# Nanobody changes at a helix and strand of a DUF2007 protein

A binder at this site has to cover small and branched hydrophobic side chains while accommodating the acids and lysines interspersed among them. The surface is formed by a helix and a neighbouring strand of a DUF2007 domain-containing protein from Flavobacteriales.

Target sequence: MNTSEYSKIYEGNFVLITRIKSELESNGINPIIKDEGESQRLAGYGSLNQGFQEIYVNNEELDKALAIVEVVKAEMEADS

Starting nanobody (VHH): QVQLVESGGGLVQAGGSLRLSCTASGRTSGLRMMAWFRQAPGKEREFLATVIWRDGDAYYMDSVKGRFTISRDKGKNTVYLQMDSLKPEDTAVYYCTAAEGVFGEFDYWGQGTQVTVSS

Predicted complex (target, then binder):
């Protein structure tokens, strides 16, 4: 991943990540998902950060992506 | 360091309209988006809508879509919330917020303006 052109906009559990990823894609944004727990497990660190994932987007799409994340977060909170 | 000041709140009858304004001052060149939240007595703060500062695109919660419109005027460093078809349930303190930087958190908050909708 080329981090000089991308920014992290969200991190959290699989359920939230899946919903945010879906909404970003519906709006034409193709995010990069990084699974810190999976990377650490493959490197032999055990279950550090189990289920923890991060979402990165291209800096050109950053503002739109951030607005979408806020709406999704608020919708998920309203449904509980 | 951004200062946000809301205005336009007040008392209105159900079915009526209000327009809230929020003017940003200080170091506003880094603002990415502005938003409105509200908090009714005894309830948690509720996100309502956000507008992207650079292009003016707006995003809304379903609960207010069709009744509220967020907009901004970059020349005046001001964001607006036009509230139509108001209901007693819209009674709350309304907060203007702004996000700066790459993490998308609303770092700046106004003092709030009271909106009271009577039947």
């Amino acid at each position: 991943m080329n981090t000089s052109e991308y920014s992290k906009i969200y991190e959290g559990n699989f359920v939230l990540i899946t919903r945010i990823k879906s909404e970003l894609e519906s709006n034409g944004i193709n995010p990069i998902i990084k699974d810190e727990g999976e990377s650490q497990r493959l490197a032999g660190y055990g279950s550090l950060n189990q289920g923890f994932q991060e979402i990165y987007v291209n800096n050109e799409e950053l503002d739109k992506a951030l607005a979408i994340v806020e709406v999704v977060k608020a919708e998920m909170e309203a449904d509980s | 360091q951004v200062q946000l000041v809301e205005s336009g709140g007040g008392l209105v009858q159900a079915g009526g309209s209000l327009r809230l304004s929020c003017t940003a001052s200080g170091r506003t060149s880094g603002l990415r988006m502005m938003a409105w939240f509200r908090q009714a007595p005894g309830k948690e703060r509720e996100f309502l809508a956000t507008v992207i500062w650079r292009d003016g695109d707006a995003y809304y919660m379903d609960s207010v879509k069709g009744r509220f419109t967020i907009s901004r005027d970059k020349g005046k460093n001001t964001v607006y919330l036009q509230m139509d078809s108001l209901k007693p349930e819209d009674t709350a303190v309304y907060y203007c917020t702004a996000a700066e930087g790459v993490f998308g958190e609303f770092d700046y908050w106004g003092q709030g303006t009271q909106v009271t909708v009577s039947s």

Residues are numbered sequentially along each chain, without an antibody numbering scheme. All structures and effects on binding here come from computational prediction, not from experiments. Each trial alters the nanobody and is compared with the best design so far.

## Trial 1: arginine 54 to histidine, phenylalanine 103 to leucine

Arg54 in CDR2 forms a salt bridge with target Asp63, and Phe103 in CDR3 grazes target Lys8, Ile9 and Leu66. The variant ranks about level with the starting design, which is retained. His54 hydrogen-bonds to Asp63, while Leu103 settles against Lys8 and Ile9. The salt bridge may be dispensable, although the two changes could offset each other.

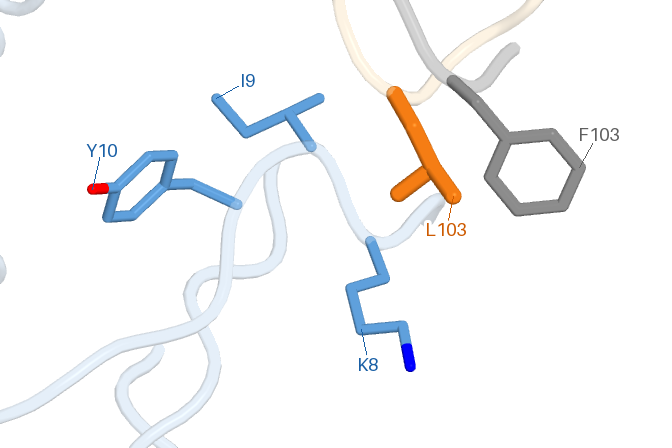
Phenylalanine 103 to leucine near target Lys8, Ile9 and Tyr10, with the old side chain gray, the new one orange and target residues blue. Only one of the repeated predictions is pictured each time, with dashes for its possible hydrogen bonds; the text counts only contacts that most of the models share.

## Trial 2: methionine 33 to isoleucine, arginine 54 to lysine

Met33 in CDR1 lies against target Leu66 and Ala67, and Arg54 pairs with target Asp63. Predicted binding is much stronger, and both changes are carried forward. Ile33 keeps the same partners, Lys54 only brushes Asp63, and binder Arg32 gains contact with Leu66. A stiffer, branched side chain may seat CDR1 better on the helix, but neither change is tested alone.

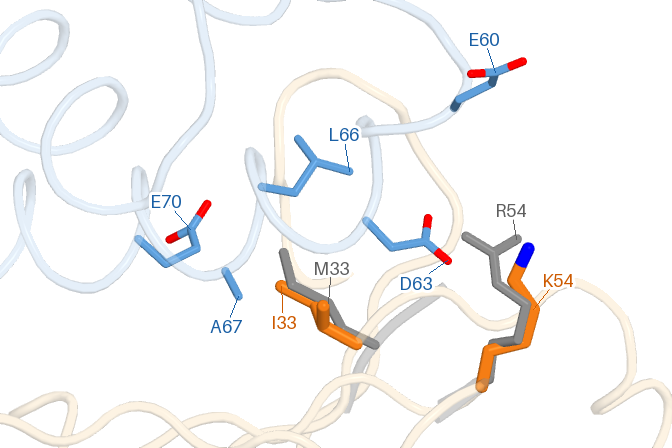
Methionine 33 to isoleucine and arginine 54 to lysine, with target Asp63, Leu66 and Ala67.

## Trial 3: tyrosine 59 to aspartate

Tyr59 in CDR2 covers target Ala67 and Ile68. The change is predicted to impair binding severely and is discarded. The variant has no reliable placement on the target, plausibly because a short, charged side chain cannot cover this nonpolar patch.

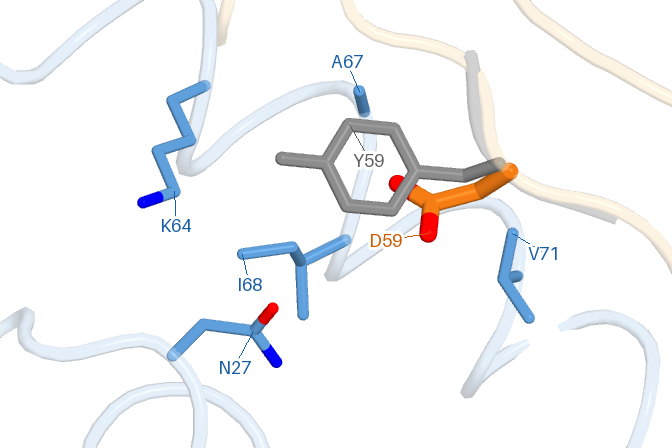
Tyrosine 59 to aspartate, overlaid on the earlier pose, near target Ala67, Ile68 and Val71.

## Trial 4: threonine 50 to glutamate, tyrosine 59 to histidine

Both CDR2 residues touch target Ala67, and Tyr59 also reaches target Ile68. The pair scores far below the best design so far and is dropped. How it would dock is uncertain. Burying a charge beside Ala67 and shrinking the aromatic cover could each be costly.

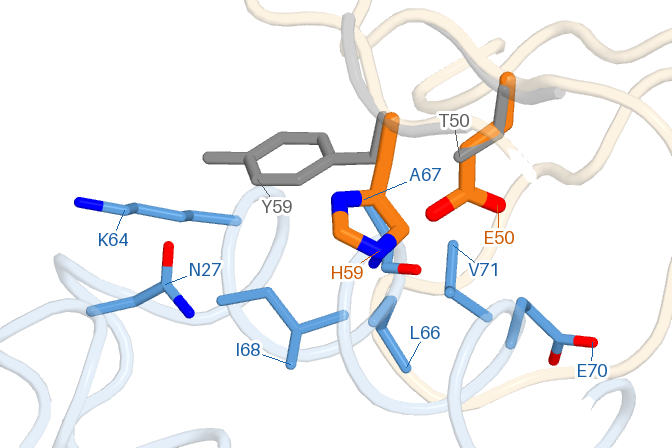
Threonine 50 to glutamate and tyrosine 59 to histidine, overlaid on the earlier pose, near target Ala67, Ile68 and Glu70.

## Trial 5: valine 102 to serine

Val102 in CDR3 rests on target Leu62. The modelled interaction gets stronger, so the serine is kept. Ser102 still touches Leu62, and the contacts alone do not explain the gain. A smaller, polar side chain may fit more easily between helix and strand.

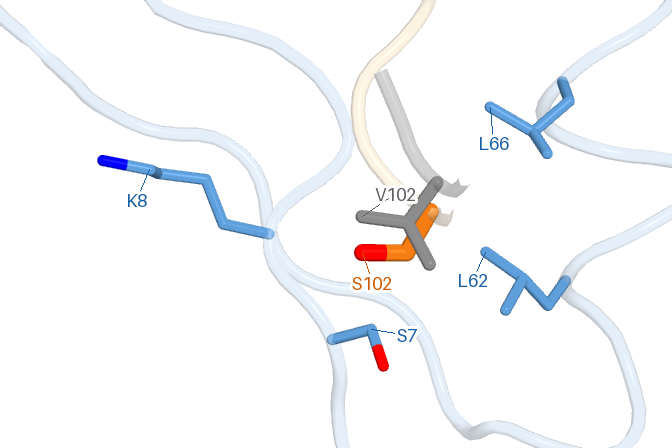
Valine 102 to serine, with target Ser7, Lys8, Leu62 and Leu66.

## Trial 6: glycine 101 to serine

Gly101 in CDR3 makes only glancing contact with target Leu66. Predicted binding is essentially unchanged, and glycine stays. Ser101 is just as marginal, so the loop seems to tolerate a small side chain without profiting from it.

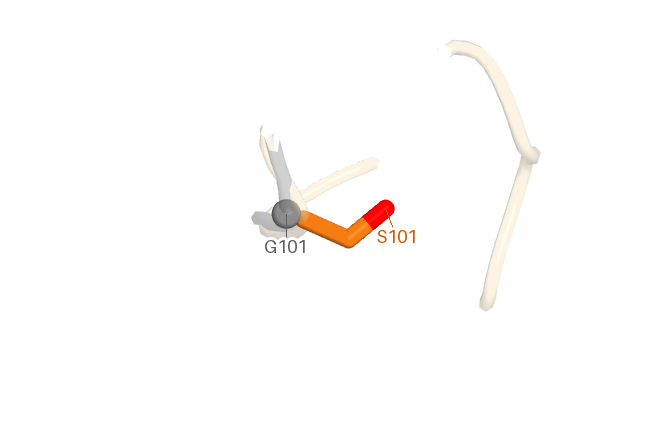
Glycine 101 to serine, with no target residue close enough to show.

## Trial 7: aspartate 57 to glutamate

Asp57 in CDR2 has no persistent partner on the target. The variant ranks about the same and is not adopted. Glu57 also finds no partner, so the extra length probably just extends into solvent.

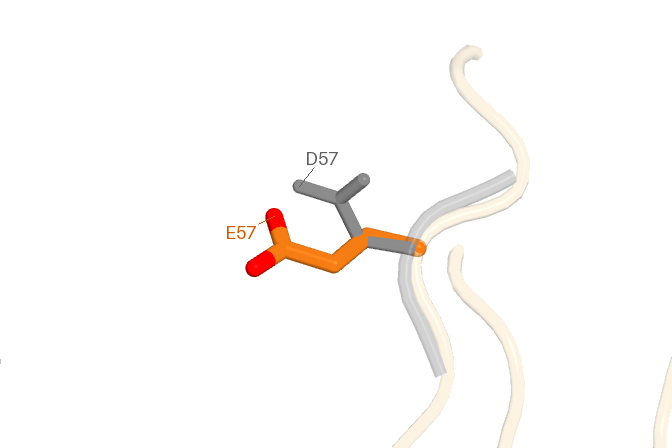
Aspartate 57 to glutamate, with no target residue in range.

## Trial 8: leucine 31 to isoleucine

Leu31 in CDR1 makes no lasting contact with the target. The modelled interaction holds steady, and leucine remains. Ile31 likewise stays off the interface, which probably explains why the branching matters little.

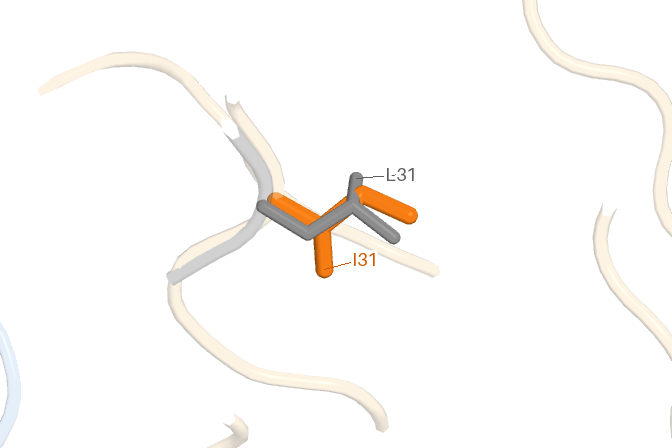
Leucine 31 to isoleucine, with no target residue nearby.

## Trial 9: serine 102 to tyrosine, phenylalanine 103 to methionine

Ser102 touches target Leu62, and Phe103 by now lies along the target strand from Lys8 to Glu11. Predicted binding is much weaker, and the pair is rejected. Tyr102 meets Leu62 and also target Ser7, while Met103 loses Tyr10. A bulky ring may crowd the junction of helix and strand, though the methionine could share the blame.

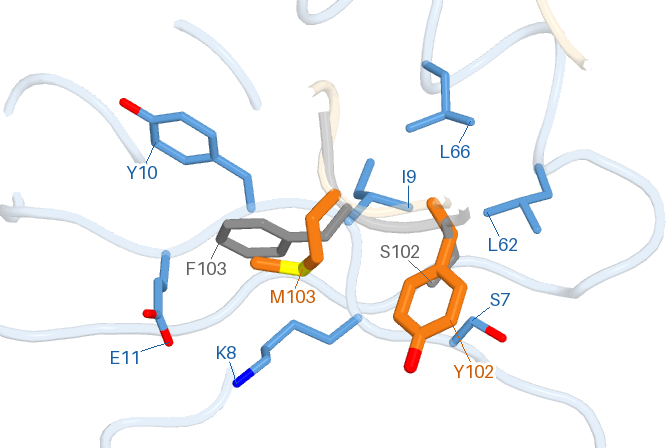
Serine 102 to tyrosine and phenylalanine 103 to methionine, with the target strand from Ser7 to Glu11 and Leu62.

## Trial 10: phenylalanine 103 to leucine

Phe103 spans target Lys8, Ile9, Tyr10 and Glu11. The variant scores level with the best design so far, which stands. Leu103 reaches only Lys8 and Ile9. Binder Gly104 loses a backbone hydrogen bond to target Lys73, and binder Asp62 comes close to the like-charged target Glu75. Since these shifts cost little overall, an aromatic ring appears optional here.

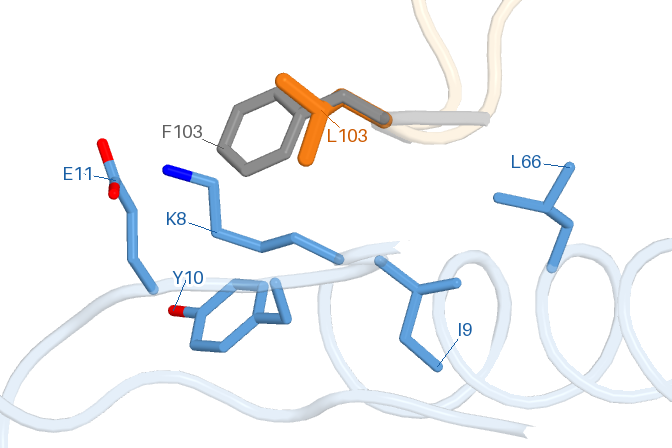
Phenylalanine 103 to leucine beside target Lys8, Ile9, Tyr10 and Glu11.

## Trial 11: arginine 32 to tyrosine

Arg32 in CDR1 lies across target Leu62, Asp63 and Leu66 and forms a salt bridge with Asp63. The variant ranks far worse, so arginine stays. Tyr32 still touches Asp63 and Leu66 but gives up the bridge and Leu62. Arginine probably suits this spot because its chain covers the leucines while its charged tip meets the acid.

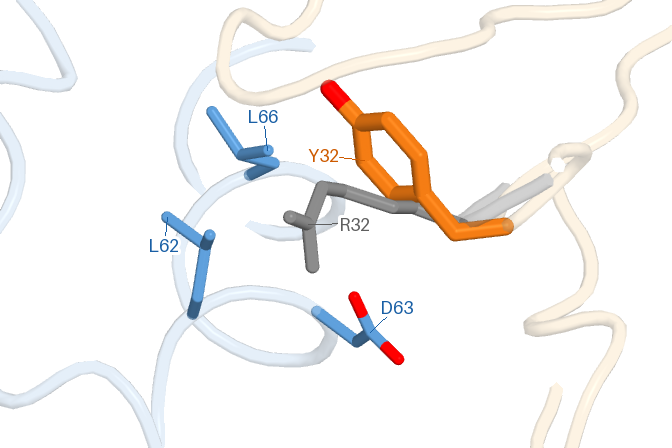
Arginine 32 to tyrosine, with target Leu62, Asp63 and Leu66.

## Trial 12: isoleucine 52 to asparagine, phenylalanine 103 to tryptophan

Ile52 in CDR2 sits against target Asp63, Lys64 and Ala67, and Phe103 lines the target strand. Together the changes are predicted to impair binding greatly, and neither is kept. No dependable pose emerges. Lost nonpolar contact at the helix, an oversized ring at the strand, or both could be responsible.

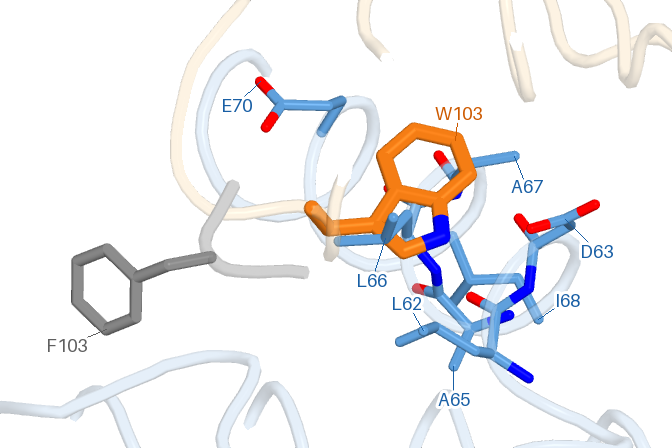
Phenylalanine 103 to tryptophan, overlaid on the earlier pose, with target Leu62, Leu66 and Glu70 among the residues drawn.

## Trial 13: isoleucine 33 to methionine, serine 102 to tyrosine

Ile33 contacts target Leu66 and Ala67, and Ser102 contacts target Leu62. The modelled interaction gets much weaker, and the variant is set aside. Its position on the target is unresolved. Tyr102 again accompanies a large loss, which makes its bulk suspect, but restoring Met33 may also undo part of the gain from trial 2.

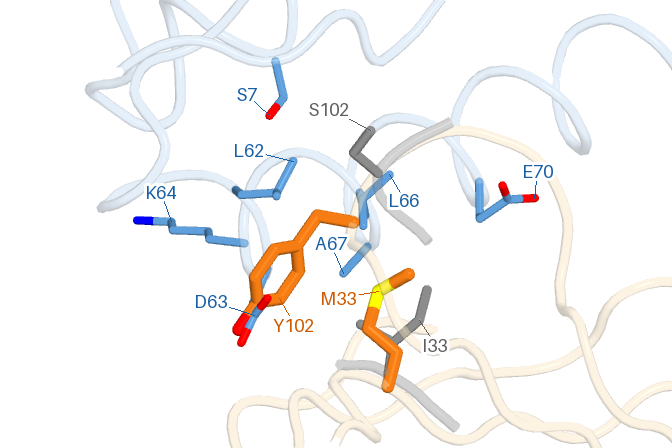
Isoleucine 33 to methionine and serine 102 to tyrosine, overlaid on the earlier pose, near target Ser7, Leu62, Leu66 and Ala67.

## Trial 14: threonine 50 to isoleucine, phenylalanine 103 to glycine

Thr50 touches target Ala67, and Phe103 covers target Lys8 through Glu11. This variant ranks worse and is not kept. Ile50 adds contact with target Glu70, but Gly103 only skims Lys8, Ile9 and Leu66. Binder Arg32 loses Leu66, and binder Ile33 loses both Leu66 and Ala67. Either added bulk at 50 or the missing side chain at 103 may unseat CDR1.

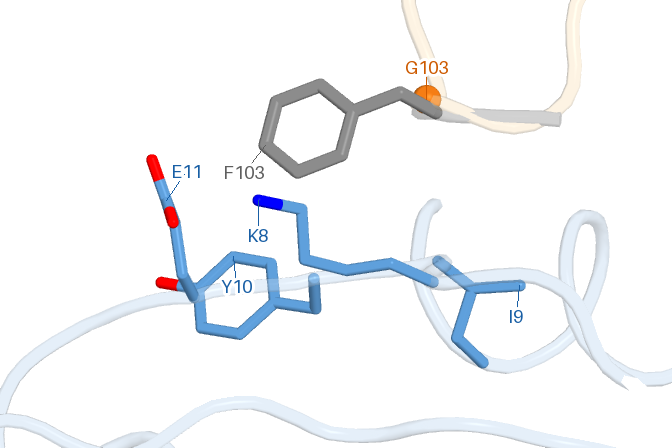
Phenylalanine 103 to glycine beside target Lys8, Ile9, Tyr10 and Glu11.

## Trial 15: phenylalanine 103 to tyrosine

The Phe103 ring runs along target Lys8 to Glu11. The change is predicted to leave binding much as it is, and phenylalanine is retained. Tyr103 preserves those contacts and adds a hydrogen bond to Glu11, which may do little more than replace bonds to water.

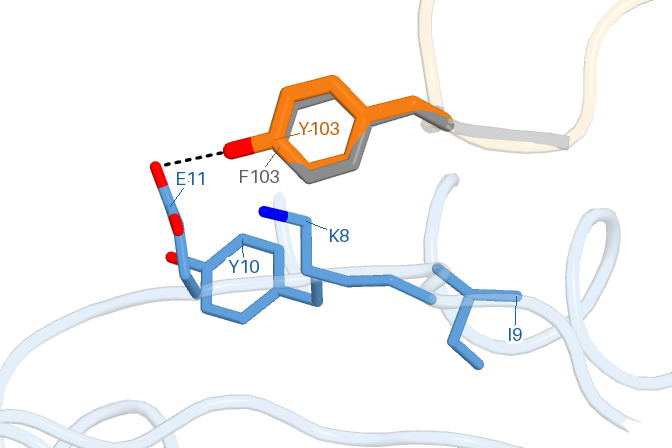
Phenylalanine 103 to tyrosine, with target Lys8, Ile9, Tyr10 and Glu11.

## Trial 16: alanine 99 to arginine

Ala99 in CDR3 has no consistent contact with the target. The change is predicted to improve binding and is kept. Arg99 forms a salt bridge with target Glu70. This apparently outweighs its proximity to the positive target Lys73, the approach of binder Asp62 to target Glu75, and the loss of binder Gly104's backbone hydrogen bond to Lys73.

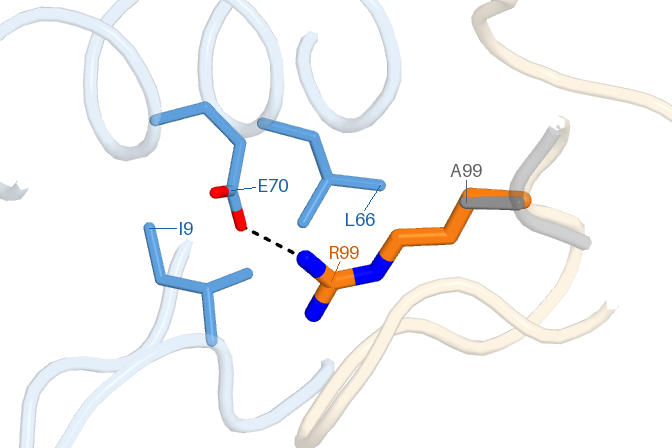
Alanine 99 to arginine, with target Ile9, Leu66 and Glu70.

## The resulting design

The best design overall carries Ile33, Lys54, Arg99 and Ser102. It ranks far better than the start, and its interface is predicted with confidence. In this model, Ser102 also hydrogen-bonds to the backbone of target Lys8.

Final nanobody: QVQLVESGGGLVQAGGSLRLSCTASGRTSGLRIMAWFRQAPGKEREFLATVIWKDGDAYYMDSVKGRFTISRDKGKNTVYLQMDSLKPEDTAVYYCTAREGSFGEFDYWGQGTQVTVSS

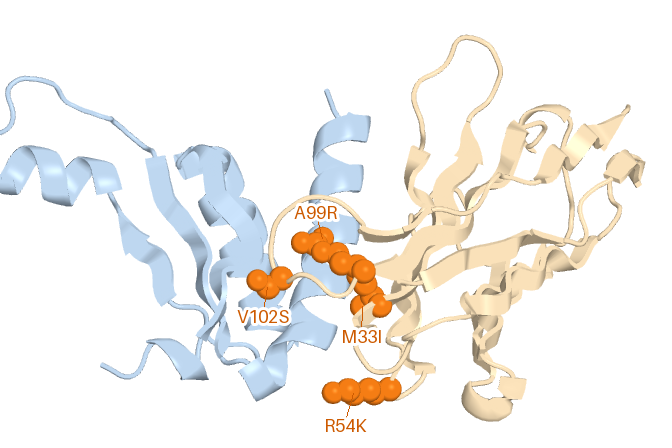
The whole final complex, with the target pale blue, the binder pale orange and side chains that differ from the start as orange spheres.

## What this target wants from a binder

The predictions favor nonpolar cover over the target helix, with arginines reaching its acids. Binder Ile33, Thr50, Ile52 and Tyr59 line the stretch from target Asp63 to Ala67, while binder Arg32 and Arg99 pair with target Asp63 and Glu70. The salt bridge from binder position 54 appears expendable. Binder Phe47, Met61 and Phe106 cover the helix farther along, but are untested.

At the target strand, the models prefer a small serine at binder position 102 and accept phenylalanine, tyrosine or leucine at 103. Conservative changes at 31, 57 and 101 make little predicted difference.

The clearest changes to avoid are aspartate at 59 and tyrosine at 32. Tyrosine at 102, glutamate or isoleucine at 50, asparagine at 52, histidine at 59, and glycine, methionine or tryptophan at 103 also warrant caution, though their predicted losses come only from paired changes.